Q: How can a small helical binder cover an oily patch while accommodating the charged side chains around it? That is the problem posed by this DUF2505 domain-containing protein from Actinomycetes.

Target: MANHADIDVTLDNSPAKVHQALASNEYWTYLAENLSDPAGEVVSFDASGDNVEVELNQKMPTDALPDAVKSMVKSDLTVNRRITWGPLSGDAASATVNAEVKGFPVSFTGTQDLTASGEGAALATGVDVVVNVPMMGAMLEPKVAEAVKAIFEREAKLLDEYAGRN

Starting binder: DEEEEEESDEEEIRRLKKKIQELAYSLIFLFFAGWEIRQVMKELDPDSEEEYRRINEEFQKEIDKLIREIEKLERRLRRVKRRMQQ

A model of the two together, with the target as the first chain:
């Protein structure tokens, strides 16, 4: 089952400006507040070592679920995301991204690569999404790829907007 | 005989419950994926809105299919449970 997405986004800001945003707690707070309504939260942020380590929570809007499935969700579902950005070297940096939803059979594993592109930057994302529903996997594959692309494109836009303000 | 055993009512109930749960997770996933698409649509310029509107409509169609399949399996489950009680 191939639940893989490749997302390539061009950013107006240089790799240095983008990485500066990624290395700041303020950026991740900005991102968490804009990922969902109600706002998500930065669980932890640590840029004291060579890497930037970030953990975020994003809440899913369970009250709006169809009645057919609402009884199966006993509590709020939270997407927990863990991101590790490496240092900027030669106008390039790389990250690992992982996400899981407690009590729900979905997880995400992937990488992001930041590189120079003209006066700006390129952000390339490769993500594998595991949805443990084998019978529906093939029907879900194109929808998963579309949703993942939309999510990462939006996040890249938010990152670029933040980096441009500073 | 064939290499497949006949399923008992208790085994069928277990299988149906598991299948309903799997479809419910798919439905929840598609619901949230569609919700993310709609958030992106709010922030896109008008020239891009048509593409994402089409994608959102496809998500709605798949959600409706899953709702119908879950309801079908729930009806089957109730029938098997009633048969077991007789």
């Amino acid at each position: 089952m191939a639940n893989h997405a490749d997302i390539d986004v061009t950013l107006d800001n240089s790799p240095a400006k983008v990485h500066q945003a990624l290395a700041s707690n303020e950026y991740w707070t900005y991102l968490a507040e804009n990922l969902s309504d109600p706002a998500g939260e930065v669980v932890s942020f640590d840029a004291s070592g060579d890497n930037v380590e970030v953990e975020l929570n994003q809440k899913m809007p369970t009250d709006a679920l169809p009645d057919a499935v609402k009884s199966m969700v006993k509590s709020d579902l939270t997407v927990n995301r863990r991101i590790t950005w490496g240092p900027l070297s030669g106008d390039a940096a790389s990250a690992t991204v992982n996400a899981e939803v407690k009590g729900f059979p979905v997880s995400f594993t992937g990488t992001q690569d930041l590189t120079a592109s003209g006066e700006g930057a390129a952000l390339a994302t490769g993500v594998d999404v595991v949805v443990n529903v084998p019978m529906m996997g093939a029907m879900l594959e194109p929808k998963v790829a579309e949703a993942v692309k939309a999510i990462f494109e939006r996040e890249a836009k938010l990152l670029d907007e933040y980096a441009g303000r500073n | 005989d064939e290499e497949e055993e006949e399923e008992s009512d208790e085994e069928e109930i277990r299988r149906l419950k598991k299948k309903i749960q799997e479809l419910a997770y798919s439905l929840i996933f598609l619901f949230f994926a569609g919700w993310e698409i709609r958030q992106v649509m709010k922030e896109l310029d008008p020239d891009s809105e048509e593409e994402y509107r089409r994608i959102n409509e496809e998500f709605q169609k798949e959600i409706d299919k899953l709702i119908r399949e879950i309801e079908k399996l729930e009806r089957r489950l109730r029938r098997v449970k009633r048969r077991m009680q007789q």

A: The binder's first helix lays hydrophobic side chains against target Val69, Phe104 and Leu140, while its second passes target Lys143 and Glu146. All structures and binding outcomes here are predictions, with no measurements behind them.

Q: Take each mutant against the incumbent, the best binder so far. Does binding get worse or better with Leu27 to Lys, Ile67 to Asp and Glu74 to Trp?

A: Worse, most likely, and no reliable pose emerges. In the incumbent, Leu27 rests on target Val69 and Ile67 on target Pro66, while Glu74 only grazes target Ala68. Putting charges against that nonpolar loop is a plausible cost.

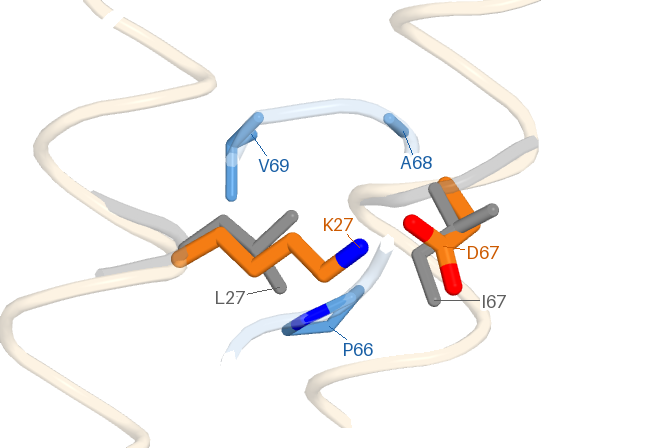
Leu27 to Lys and Ile67 to Asp, laid onto the earlier pose near target Pro66 and Val69, with old side chains gray, new ones orange and target residues blue. Dashes in these pictures mark polar contacts in a single prediction; only those that persist from model to model count as bonds in the text.

Q: Do Val40 to Ala, Glu43 to Asp and Phe59 to Asp weaken binding?

A: No, they are predicted to strengthen it, making this the incumbent. Ala40 keeps valine's contacts with target Ala150 and Arg154. Asp43 loses glutamate's salt bridge to Arg154, but Asp59 forms one with target Lys143, where phenylalanine only packed. That pairing may help, though no swap is tested alone.

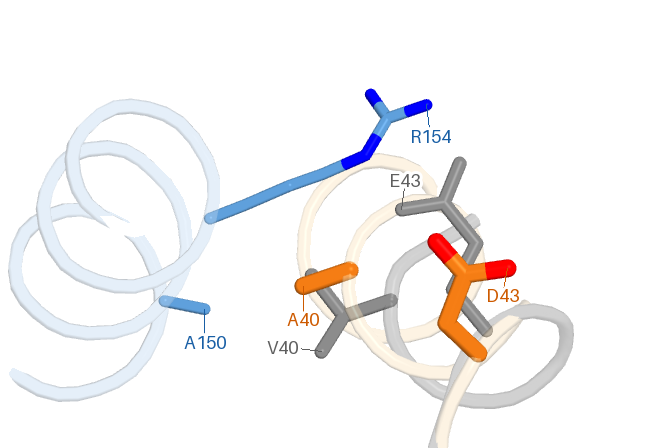
Glu43 to Asp and Val40 to Ala, with target Ala150 and Arg154.

Q: Do Ala24 to Leu, Ile28 to Phe and Gln39 to Tyr push affinity up or down?

A: Far down, by prediction, with no dependable pose. Ala24 sits against target Met72, Ile28 against target Val69 and Phe104, and Gln39 just brushes target Arg154. All three swaps add bulk, so crowding is a reasonable guess.

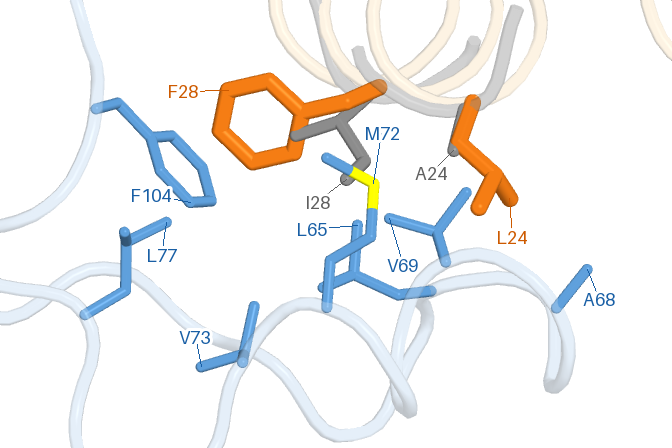
Ile28 to Phe and Ala24 to Leu, near target Val69, Met72 and Phe104.

Q: Is binding worse or better with Phe29 to Thr and Gln39 to Asn?

A: Better, most likely, and both are kept. Thr29 retains target Phe104 and Val131, trading Val106 for Leu140. Binder Phe32 shifts onto target Val79, Val101 and Val106, perhaps using the freed space. Asn39 meets target Ser36 and hydrogen-bonds to the backbone of target Asp37, which glutamine did not. Either swap could be responsible.

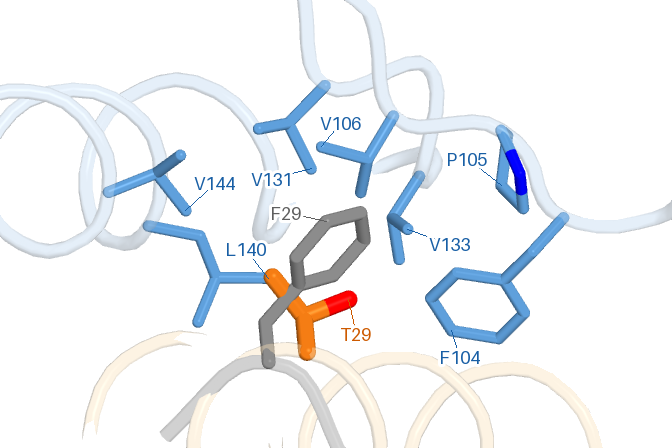
Phe29 to Thr, among target Phe104, Val106, Val131 and Leu140.

Q: Do Gln21 to Lys and Glu22 to Arg weaken binding?

A: No, predicted binding looks unaffected, so the incumbent stays. Lys21 lies on target Met72 as glutamine did. Arg22 extends glutamate's contact with target Pro134 to Met135 and Met136, but these offer its charge no partner.

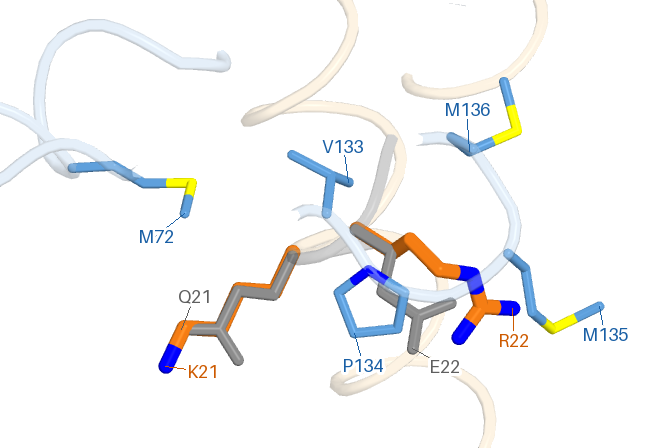
Glu22 to Arg and Gln21 to Lys, near target Met72, Pro134 and Met136.

Q: Which way do Phe32 to Leu, Lys42 to Arg and Asp59 to Tyr move affinity?

A: Neither way, the predictions suggest, and none is kept. Leu32 holds target Met60 and Val101 but loses Val79 and Val106. Arg42 adds a hydrogen bond to target Ser36's backbone. Tyr59 replaces the salt bridge with packing on target Lys143 and hydrogen bonds to its backbone and to target Glu146. Gains and losses may cancel.

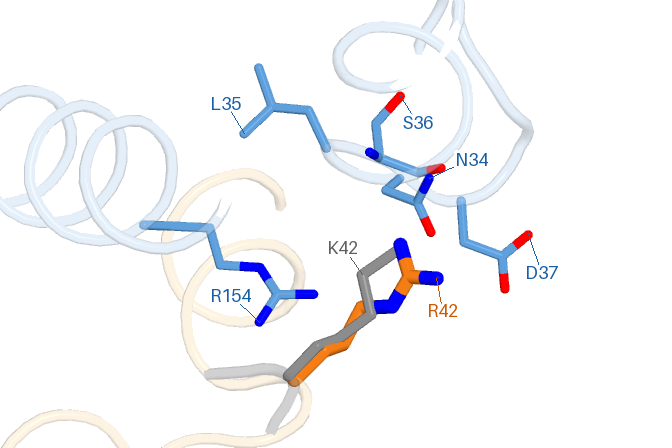
Lys42 to Arg, near target Ser36 and Arg154.

Q: Does binding get worse or better with Phe31 to Ile, Lys42 to Ile and Glu62 to Trp?

A: Most likely neither, so nothing carries forward. Ile31 keeps target Met60 and Leu65, exchanging Ala64 for Pro66. Ile42 removes a positive charge beside target Arg154 and preserves the backbone hydrogen bond to it. Trp62 covers target Met139 and Lys143, where glutamate hardly reached. Packing lost at binder Ile28 and Phe32 may offset this.

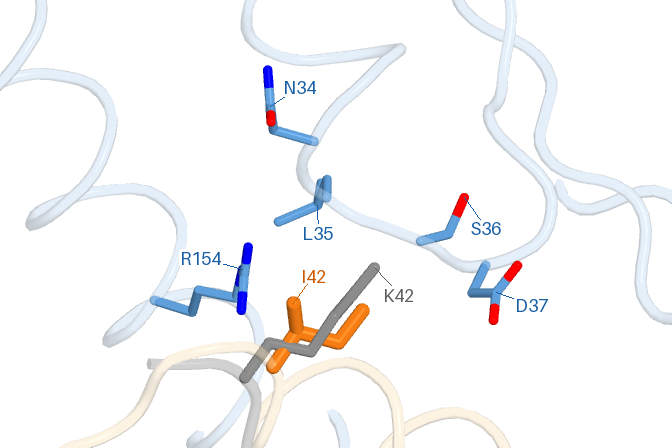
Lys42 to Ile, beside target Ser36 and Arg154.

Q: Do Glu36 to Leu, Ile37 to Met and Leu44 to Phe weaken binding?

A: No, modelled binding hardly changes, and the incumbent stands. Leu36 settles on target Ala147 and Ile151, which glutamate only skimmed. Met37 spreads from target Ala147 to Glu146 and Ala150, while Phe44 finds no lasting partner. Binder Trp35 loses contacts meanwhile, so the added hydrophobic coverage may come at a price.

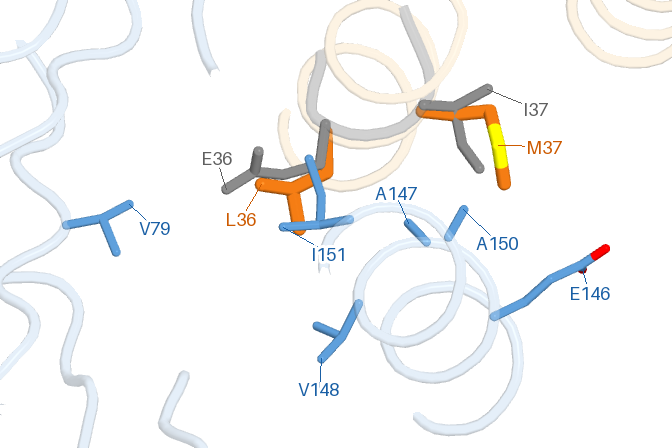
Glu36 to Leu and Ile37 to Met, along target Ala147, Ala150 and Ile151.

Q: Do Asn39 to Gln and Ala40 to Glu send affinity up or down?

A: Down, in the prediction, and both are dropped. Gln39 gives up the hydrogen bond to target Asp37's backbone. Glu40 loses alanine's contact with target Ile151 and brings a negative charge near target Glu153. Either could hurt.

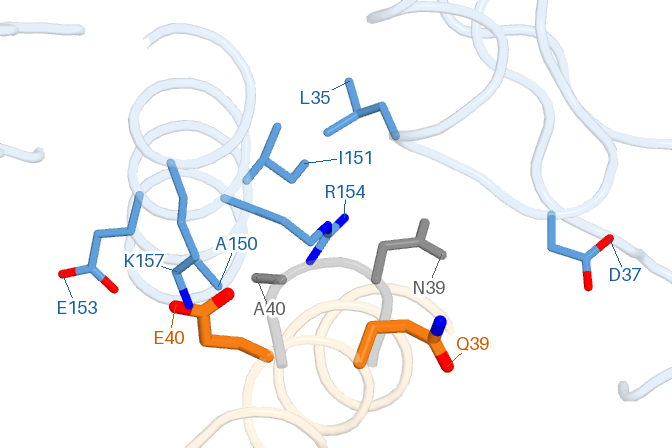
Ala40 to Glu and Asn39 to Gln, near target Asp37, Ile151 and Glu153.

Q: Is binding worse or better with Ala33 to Lys, Lys42 to Arg and Ile70 to Thr?

A: Most likely neither, leaving the incumbent in place. Lys33 forms a salt bridge with target Glu146, beyond alanine's reach. Arg42 keeps the backbone bond to target Arg154, and Thr70, like isoleucine, only grazes target Ala68. An exposed salt bridge competes with water and may be worth little.

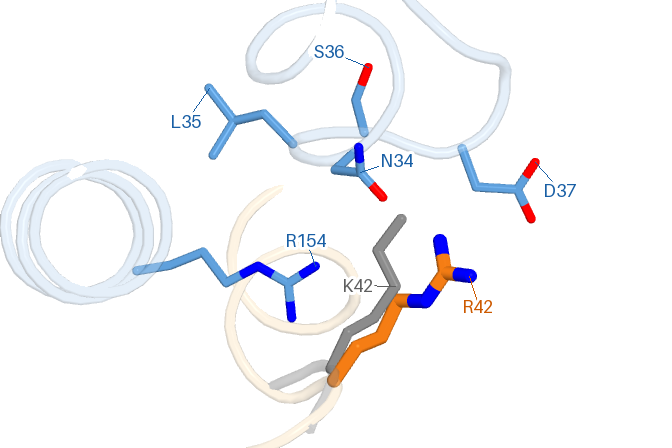
Lys42 to Arg, with target Ser36, Asp37 and Arg154.

Q: Do Ser26 to Val, Ile37 to Lys and Ala40 to Met weaken binding?

A: Yes, the predicted loss is large, and they are discarded. Val26 adds target Leu140 to serine's contact with Met136. Lys37, however, loses isoleucine's packing on target Ala147, and Met40 trades target Ile151 for Arg154. A charge and a long side chain may fit poorly against this alanine-bearing stretch of helix.

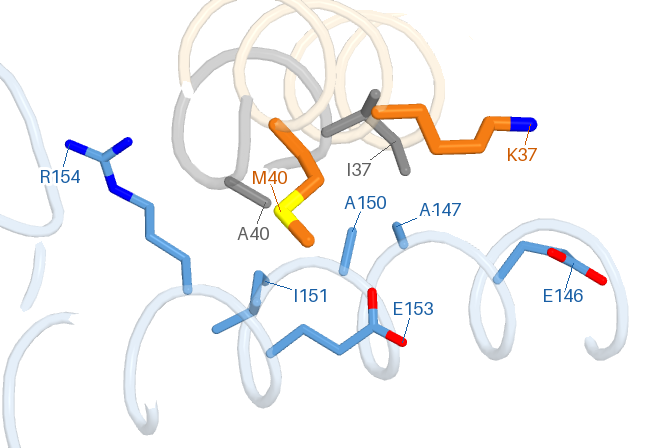
Ala40 to Met and Ile37 to Lys, facing target Ala147, Ile151 and Arg154.

Q: Does affinity go up or down with Ile28 to Val and Asn39 to Ala?

A: Down is the prediction, so the incumbent holds. The shorter Val28 keeps target Leu65 and Phe104 but misses Val69. Ala39 makes a backbone hydrogen bond to target Arg154 but cannot supply asparagine's bond to target Asp37. Both losses may matter.

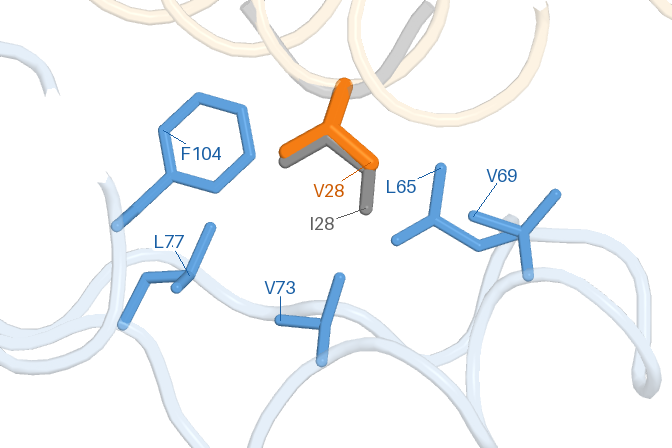
Ile28 to Val, among target Leu65, Val69 and Phe104.

Q: Does binding get worse or better with Thr29 to Trp, Phe31 to Val and Glu36 to Met?

A: Worse, most likely, and none is adopted. Trp29 reaches target Val106, Met135 and Val144, while binder Phe32 loses Val106. Val31 exchanges target Ala64 for Pro66, and Met36 packs on target Ala147 and Ile151. As with the original phenylalanine, a large ring at 29 may compete with Phe32 for room.

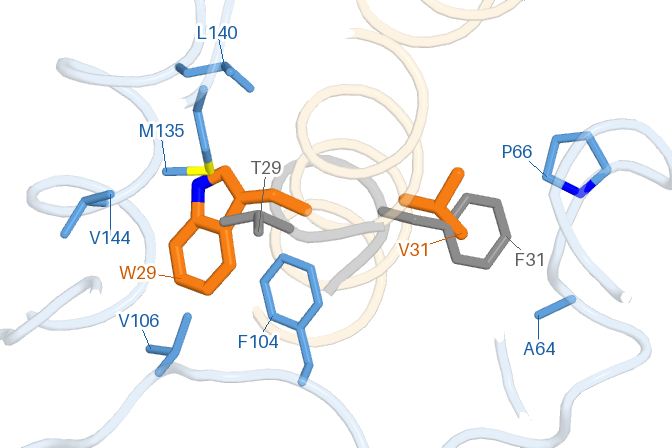
Thr29 to Trp and Phe31 to Val, near target Pro66, Phe104 and Val106.

Q: Do Glu22 to Ser, Leu27 to Ile and Asp59 to Tyr weaken binding?

A: No, they are expected to strengthen it, and this becomes the incumbent. Ser22 hydrogen-bonds to the backbone of target Pro134, where glutamate merely packed. Ile27 keeps leucine's contacts with target Pro66 and Val69. Tyr59 again swaps the salt bridge for hydrogen bonds to target Lys143 and Glu146. Since it also appears in a neutral mutant, the credit stays with the combination.

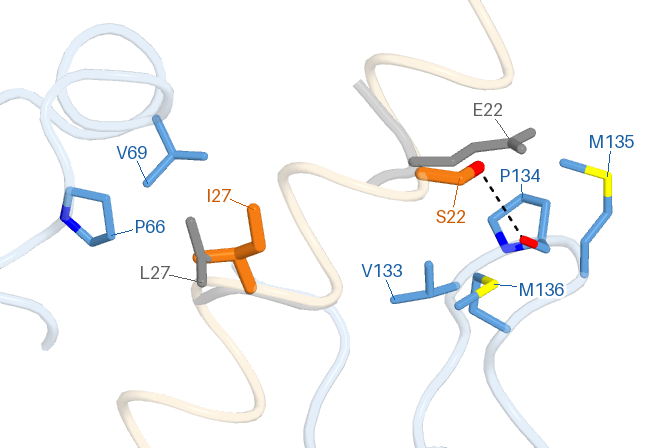
Glu22 to Ser and Leu27 to Ile, with target Pro66, Val69 and Pro134.

Q: Do Ile13 to Ala and Pro46 to Ile push affinity up or down?

A: Down, by prediction, so neither is kept. Neither position steadily touches the target before or after, so contacts do not explain it. A change in the binder's own fold is possible.

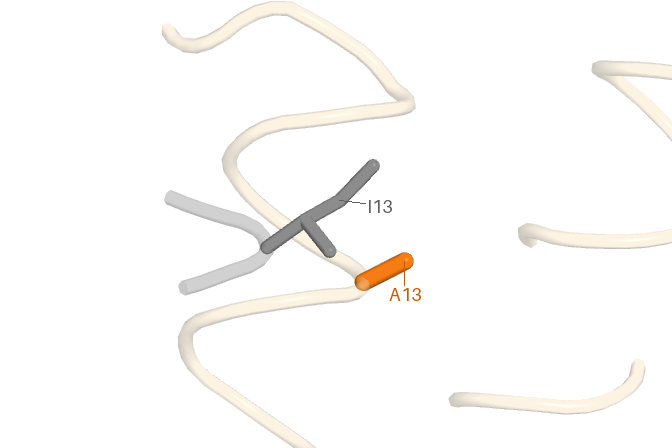
Ile13 to Ala, with no target residue close enough to draw.

Q: Which design is best overall?

A: The incumbent carrying Ser22, Ile27, Thr29, Asn39, Ala40, Asp43 and Tyr59. It is predicted to bind far better than the start, with a confidently modelled interface.

Final binder: DEEEEEESDEEEIRRLKKKIQSLAYSIITLFFAGWEIRNAMKDLDPDSEEEYRRINEEYQKEIDKLIREIEKLERRLRRVKRRMQQ

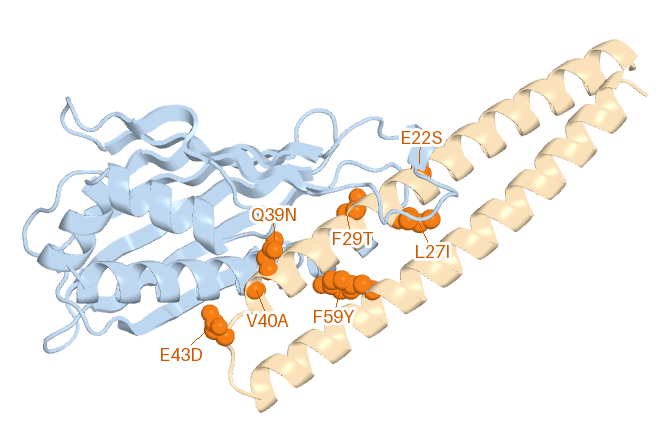
The final complex, with the target pale blue, the binder pale orange and side chains that differ from the start as orange spheres.

Q: What does this target want from a binder?

A: The predictions favor a closely fitted hydrophobic face on the first helix. That means small Ala24 and aliphatic residues at 27 and 28 against the target loop around Val69, with Phe31, Phe32 and Trp35 around target Met60. Compact Thr29 appears to leave Phe32 room, while Ile37 and Ala40 suit the target helix from Ala147 to Ile151.

Around that core, they favor hydrogen bonds to the target's backbone: Ser22 to Pro134, Asn39 to Asp37, and Tyr59 to Lys143. Binder positions 21 and 42 seem tolerant.

They disfavor mutants with charges at binder positions 27, 37, 40 or 67, large side chains at 24, 29 or 40, a resized 28, or a replaced Asn39. Because swaps come in groups, each preference is an inference, and extra contacts alone do not promise better predicted binding.